Side-chain choices for a nanobody against an Immunity protein 35 domain

This site asks a binder to cover exposed hydrophobic side chains while accommodating the arginines and backbone polar groups among them. Burying nonpolar surface is generally favorable, but burying a charge or a hydrogen-bonding group without a partner is costly. The target is an Immunity protein 35 domain-containing protein from Streptomycetaceae, possibly just one domain of it.

Target sequence: MTRDEAVEAARAHLREVYGDGPPTIVMLPELSVEHDAAWAVRFDSQEHIDTGDITQAPMVRVVAVFKDGSFVGFPPSAYTTEQSKTWLATGQRPRKPF

Starting nanobody (VHH): QVQLVESGGGMVQPGGSLRLSCAASGFTFSDSNMSWVRRAPGKGPEWVSDIDHWLNFTYYADSVKGRFTISRDNAKNTLYLQMNSLKPEDTALYYCVKRGILGGGMVFSWGQGTQVTVSS

Backbone model:
Amino acid sequence: MTRDEAVEAARAHLREVYGDGPPTIVMLPELSVEHDAAWAVRFDSQEHIDTGDITQAPMVRVVAVFKDGSFVGFPPSAYTTEQSKTWLATGQRPRKPF
Amino acid sequence: QVQLVESGGGMVQPGGSLRLSCAASGFTFSDSNMSWVRRAPGKGPEWVSDIDHWLNFTYYADSVKGRFTISRDNAKNTLYLQMNSLKPEDTALYYCVKRGILGGGMVFSWGQGTQVTVSS
């Protein structure tokens, strides 16, 4: 999976989440990072970029795009940095309580 | 209760460097997205930089990109801002800010700020 393919998959997911806006989604392909199993695709809102107002920034500005097509979505809010890195590298999730 | 205490401000000549610190307590620092915001004299708040907790991704305002570096040390519960190539327009009160969610909305916790003055 190329970076451009990952960016387009993330864009499609963000369209489902946010529709046509607001926020108006801006993809950041040059800041996006490849991991072994997935891409961490970065984005921001045009409103945040234009105004410099942090209240306009989405709380989550990264989409995980798995190379095998198994997942496109936000990192779970409870993941630590190390859990997120392991997940993007291996596909292994923290176990659920039930 | 969230506590954010900034330090490391001071007076510096143009072209100089400063490193700001923000000591955090009263919350799980490693689970929090953190920001620096500045307020210049007679101006409203201006966002400077962010760092997330998922992957430590960093974001910068265009006016500071390439000169400032945000970082965090989760073992010390401390947020940093390394400021290089300082300009007179960087003169401001710099705030450490925690972004959180309460009742479905975003909530911000602010420190007291540390003054940075850039003048010859």

Every structure and effect described here comes from computational prediction, and none is measured. Numbering runs sequentially along each chain, without an antibody scheme. Each variant is made from the running best, initially the starting nanobody, and swaps are always in the binder.

The first variant combines F57->S and T58->I in CDR2. F57 rests against target V33, A40, R42 and V62, while the T58 backbone hydrogen bonds to target R42. The variant is predicted to leave this binder far less able to bind the target. No reliable pose emerges. Serine probably leaves the ring's patch uncovered, though the two swaps cannot be separated.

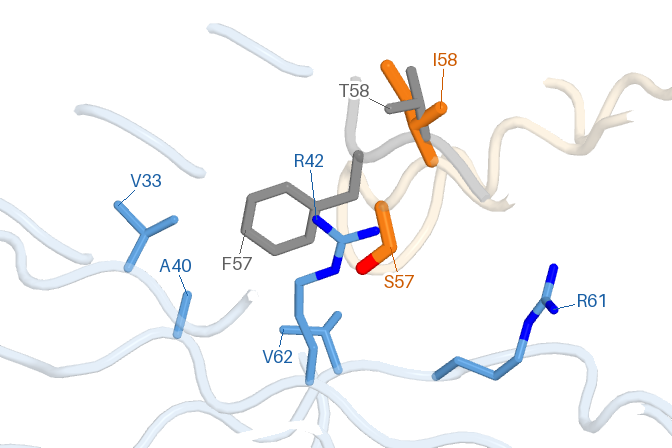
F57->S and T58->I laid onto the earlier design's pose, with old side chains gray, new ones orange, and target V33, A40, R42, R61 and V62 blue. Here and below, any dashes link polar atoms that lie close in one sampled model; a bond that most other predictions lack is treated as absent in the text.

Next come D50->Y and W54->L, also in CDR2. D50 forms a salt bridge with target R61. W54 lies against target V60, P75 and S77, and hydrogen bonds to the P76 backbone and, through its own backbone, to S84. Predicted binding trails that of the running best by a wide margin. The placement is uncertain, but losing the charge pair, the large ring or both could explain it.

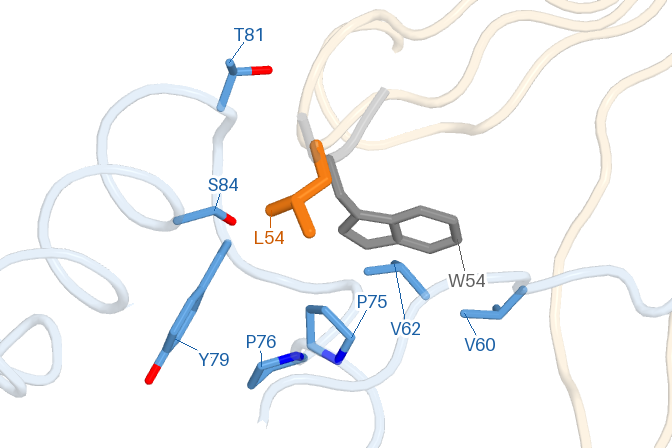
W54->L, with target V60, P75, P76 and S84.

Y59->L changes a CDR2 tyrosine that leans on target R42 and R61 and hydrogen bonds to the R61 backbone. Bottom line on Y59->L: poorer predicted binding. There is no dependable geometry to inspect. Leucine lacks both the hydroxyl and the flat face that suits arginine, and either may matter.

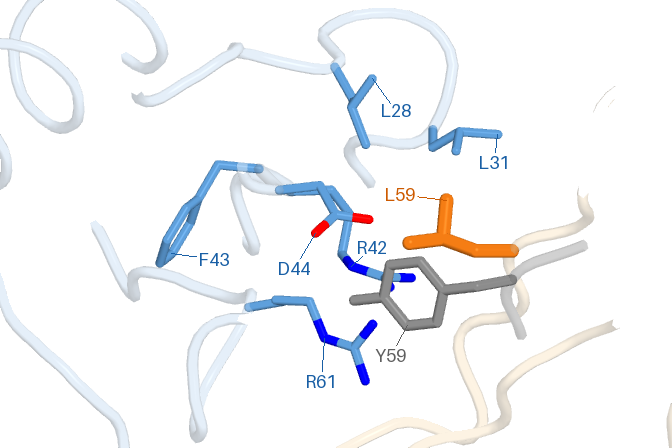
Y59->L, with target R42, F43, D44 and R61.

Y59->R replaces the same tyrosine, together with F108->K in CDR3, where phenylalanine contacts target I54 and T55. The pair is expected to leave the binder less able to bind. The complex cannot be placed with confidence. Plausibly, one new positive charge sits badly beside the target's arginines, or the other beside its isoleucine.

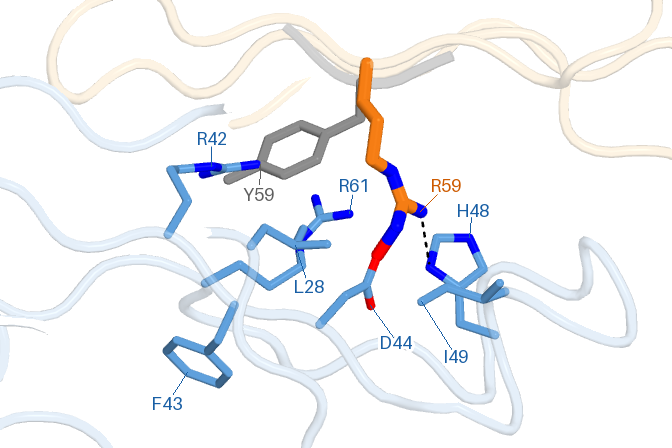
Y59->R, with target R42, D44 and R61.

In CDR1, N33->V replaces an asparagine that hydrogen bonds to the backbone of target M59. Computed binding far surpasses that of the running best, and the swap is carried forward. Valine only grazes that methionine. Elsewhere, binder W47 gains packing against target G52 and binder W54 against target Y79, while binder R99 loses its hydrogen bond to the target A57 backbone. A small nonpolar residue may be cheaper to bury and let its neighbors settle, but its own contacts hardly explain so large a gain.

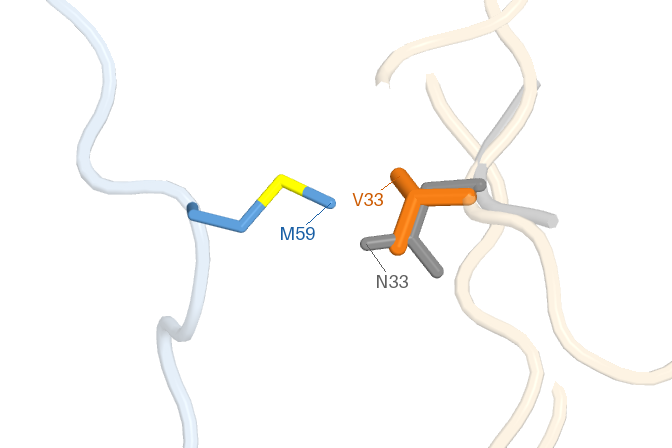
N33->V, with target M59.

Also in CDR1, D31->I changes an aspartate that scarcely reaches target A78 and T80. Bottom line: improved predicted binding, making this the running best. Isoleucine now packs against both residues. Their methyl groups likely suit an uncharged neighbor better than a carboxylate, which prefers to stay in water.

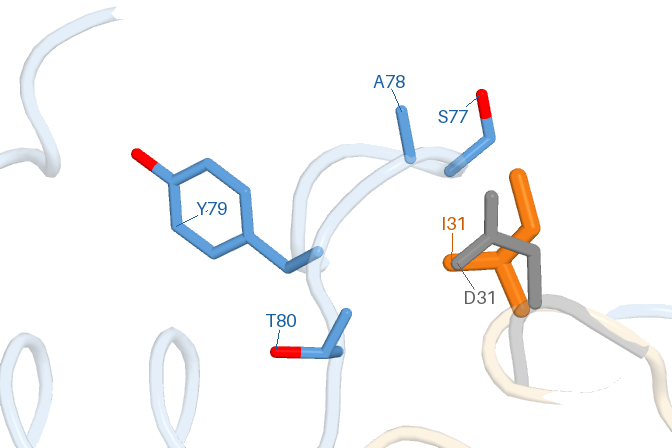
D31->I, with target S77, A78, Y79 and T80.

F57->H and F108->M alter two rings, the first on target V33, A40, R42 and V62, the second on target I54 and T55. The variant is predicted to be less able to bind. Histidine keeps only R42 and V62 of its patch, and methionine only I54, although binder R99 regains its bond to target A57. Thinner packing at either position could be responsible.

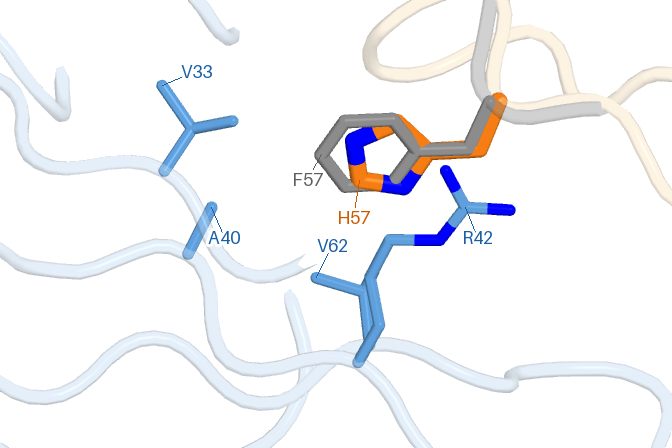
F57->H, with target V33, A40, R42 and V62.

W54->F comes with R99->I in CDR3. The tryptophan sits along the target loop around P75, while the arginine touches target I54 and M59, close to the like charge of target R61. Modelled binding falls far behind that of the running best. Phenylalanine keeps target P75 and shifts toward V62, S84, W87 and L88, without the tryptophan's hydrogen bonds. Isoleucine retains only target I54. Those lost bonds are a reasonable suspect, though neither swap is isolated here.

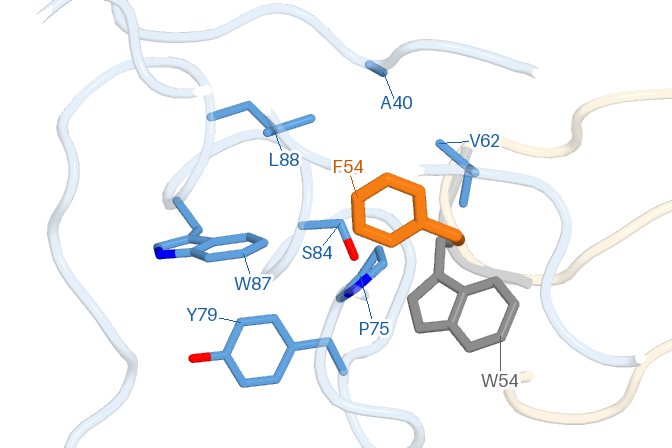
W54->F, with target V62, P75, S84, W87 and L88.

D50->W changes only the aspartate paired with target R61. Bottom line on D50->W: much poorer predicted binding. No trustworthy pose results. As with tyrosine earlier, a bulky neutral ring replaces a small acid, so lost charge pairing and crowding are both plausible causes.

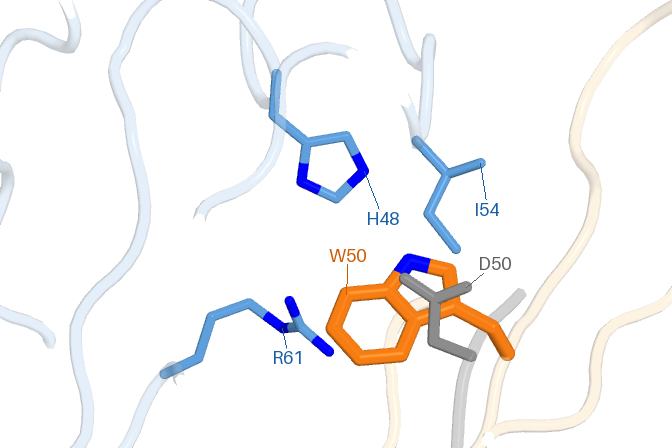
D50->W, with target H48, I54 and R61.

D52->N turns a CDR2 aspartate that just brushes target V62 into its amide. This is expected to leave the binder less able to bind. Asparagine makes the same marginal contact. Binder W54 loses its backbone hydrogen bond to target S84 while gaining packing on V62 and S84, and binder L55 reaches target H35. The aspartate may therefore act indirectly, by helping to shape CDR2.

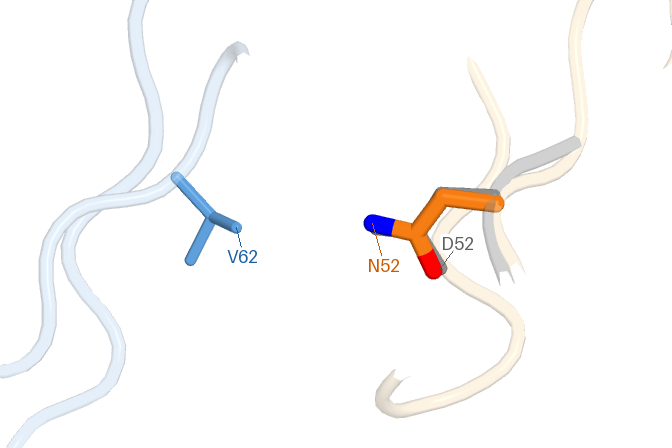
D52->N, with target V62.

F57->Q and R99->L replace the ring on the target's V33, A40, R42 and V62 patch and the arginine against target I54 and M59. Predicted binding trails the running best badly. Glutamine hydrogen bonds to target R42 and still touches V62, but gives up V33 and A40. Leucine preserves the arginine's packing partners, and binder N56 gains a hydrogen bond to target T81. The added polar contacts seemingly fail to repay lost hydrophobic coverage, although leucine may share the blame.

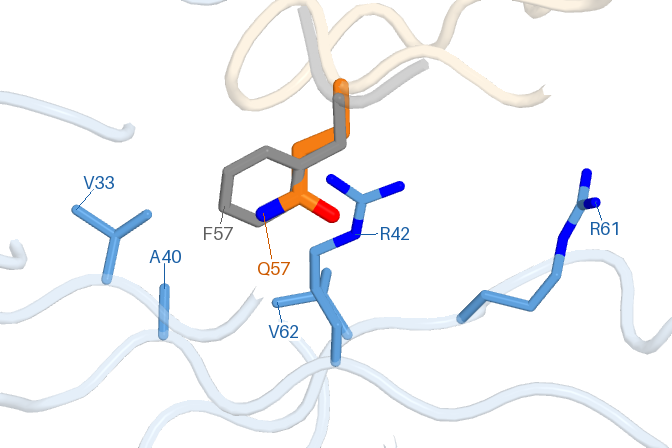
F57->Q, with target V33, A40, R42 and V62.

F57->W, on its own, puts a larger ring on that same patch. Bottom line: poorer computed binding. Tryptophan keeps all of the phenylalanine's partners and adds target V41, and binder N56 again bonds to target T81. However, binder Y59 loses its hydrogen bond to the target R61 backbone, and binder R99 comes off target I54. The extra bulk probably displaces neighboring contacts.

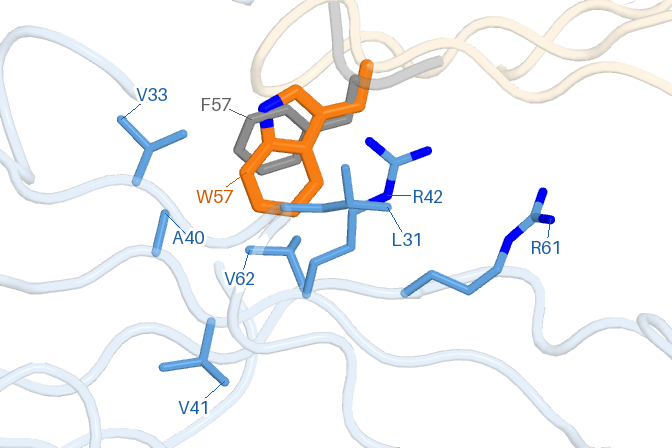
F57->W, with target V33, A40, V41, R42 and V62.

R99->F replaces just the arginine lying on target I54 and M59 near R61. The variant is predicted to leave the binder about as able to bind as before, and it is not carried forward. Phenylalanine keeps both packing partners and adds target A57. Binder L55 and V97 pick up target H35 and I54, respectively, while binder W54 loses target S77. The positive charge appears dispensable, yet removing it brings no clear benefit.

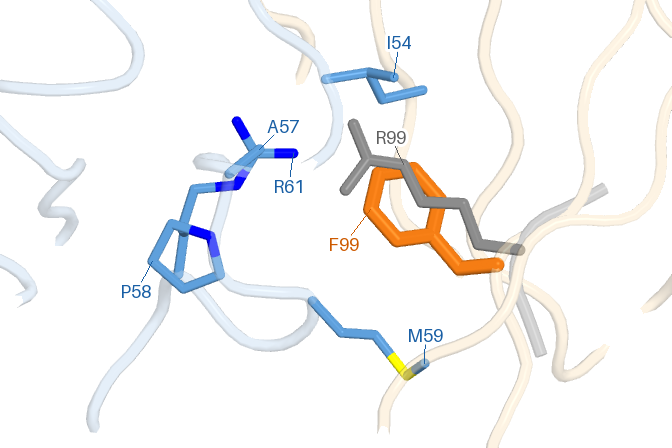
R99->F, with target I54, A57, M59 and R61.

M106->I changes a CDR3 methionine resting on target M59. Predicted binding resembles that of the running best, so methionine stays. Isoleucine holds the same contact, and binder R99 recovers its bond to the target A57 backbone. Either hydrophobic shape seems adequate here.

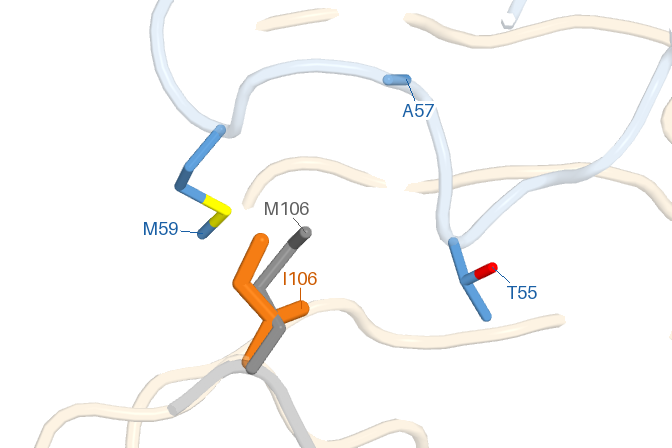
M106->I, with target T55, A57 and M59.

W54->M is a single swap of the tryptophan that packs around target P75 and hydrogen bonds to P76 and S84. Bottom line on W54->M: much poorer predicted binding. The binder finds no convincing placement. Together with the leucine and phenylalanine variants, this suggests that hydrophobicity alone is insufficient, and that the indole's breadth or its hydrogen-bond donor matters.

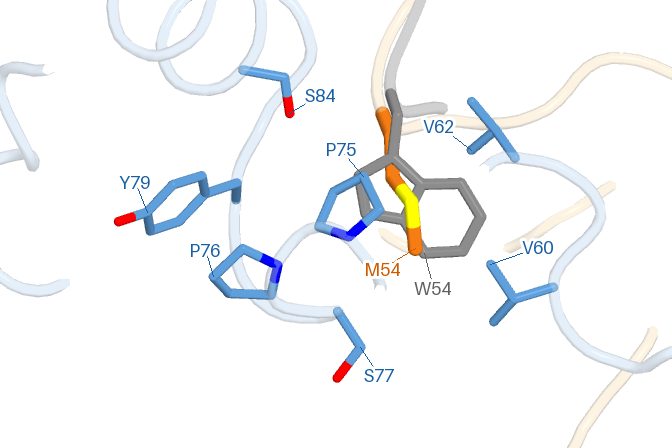
W54->M, with target V60, P75, P76, S77 and S84.

G100->A adds a methyl group to a CDR3 glycine at the fringe of target M59. The binder is expected to remain about as able to bind, and glycine is retained. Alanine also makes little contact, so the methyl apparently neither fills a gap nor gets in the way.

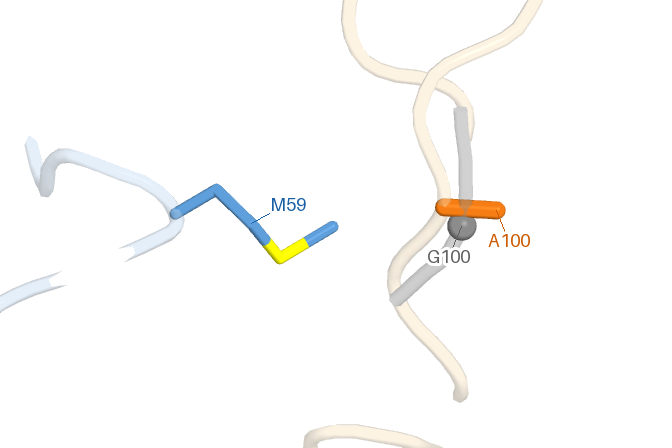
G100->A, with target M59.

Next door, I101->P replaces an isoleucine nestled against target M59. Modelled binding trails that of the running best. Proline hardly reaches the methionine, although binder R99 regains its bond to target A57. Reduced coverage is a likely reason, and proline's constrained backbone may contribute.

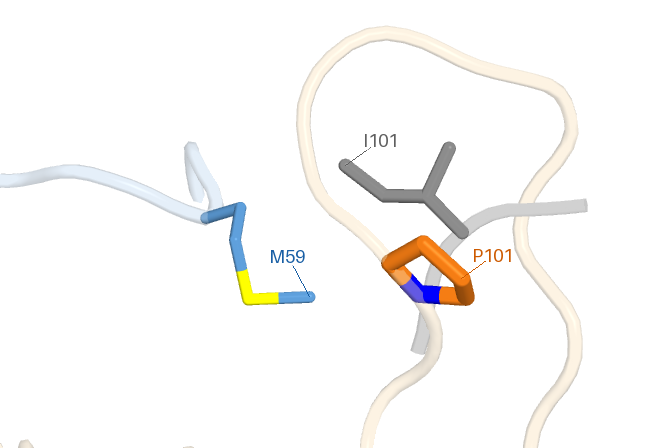
I101->P, with target M59.

I31->T and S35->M both fall in CDR1, where the isoleucine contacts target A78 and T80 and the serine only skims target I54. Bottom line on this pair: improved predicted binding, and both swaps are kept. Threonine retains target T80, and methionine packs against target I54. Binder V33 loses packing on target M59, as does binder R99 on target I54. Methionine's longer reach may help while threonine keeps position 31 uncharged, but neither can be credited alone.

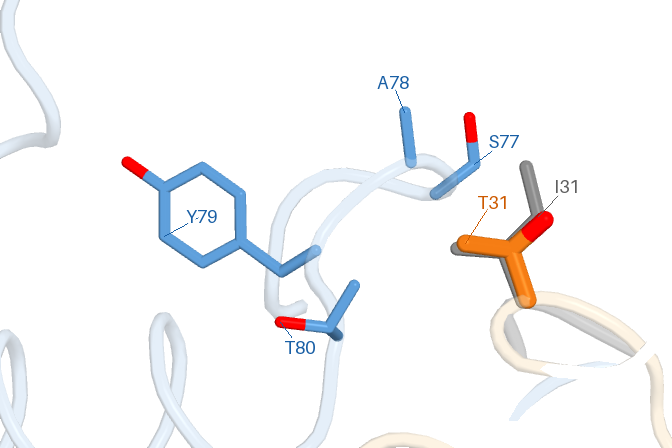
I31->T, with target S77, A78, Y79 and T80.

The overall best carries D31->T, N33->V and S35->M relative to the start. It is predicted to bind far better than the starting nanobody, with a confidently modelled interface.

Final sequence: QVQLVESGGGMVQPGGSLRLSCAASGFTFSTSVMMWVRRAPGKGPEWVSDIDHWLNFTYYADSVKGRFTISRDNAKNTLYLQMNSLKPEDTALYYCVKRGILGGGMVFSWGQGTQVTVSS

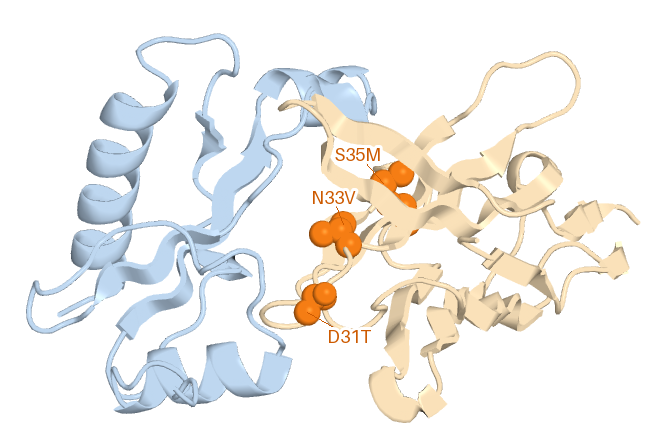
The whole final complex, with the target pale blue, the binder pale orange and side chains that differ from the start as orange spheres.

For this target, the predictions favor an interface anchored by CDR2: tryptophan at 54 along the target's P75 loop, phenylalanine at 57 on the patch around target A40, tyrosine at 59 against the target's arginines, and aspartate at 50 opposite target R61. Aspartate is also preferred over asparagine at 52. Binder H53 hydrogen bonds to target Y79 and T81, and framework W47 covers target H48, G52 and I54, though neither position is varied.

Around target I54 and M59, the predictions favor nonpolar coverage, with valine at binder position 33, isoleucine at 101 and, on the evidence of paired swaps only, methionine at 35 and phenylalanine at 108. An uncharged residue appears to suit position 31, while 99, 100 and 106 tolerate the single swaps tried. The changes to avoid, going by these predictions, are bulky rings at 50, smaller substitutes for the indole at 54, polar or oversized residues at 57, loss of the tyrosine at 59, and proline at 101.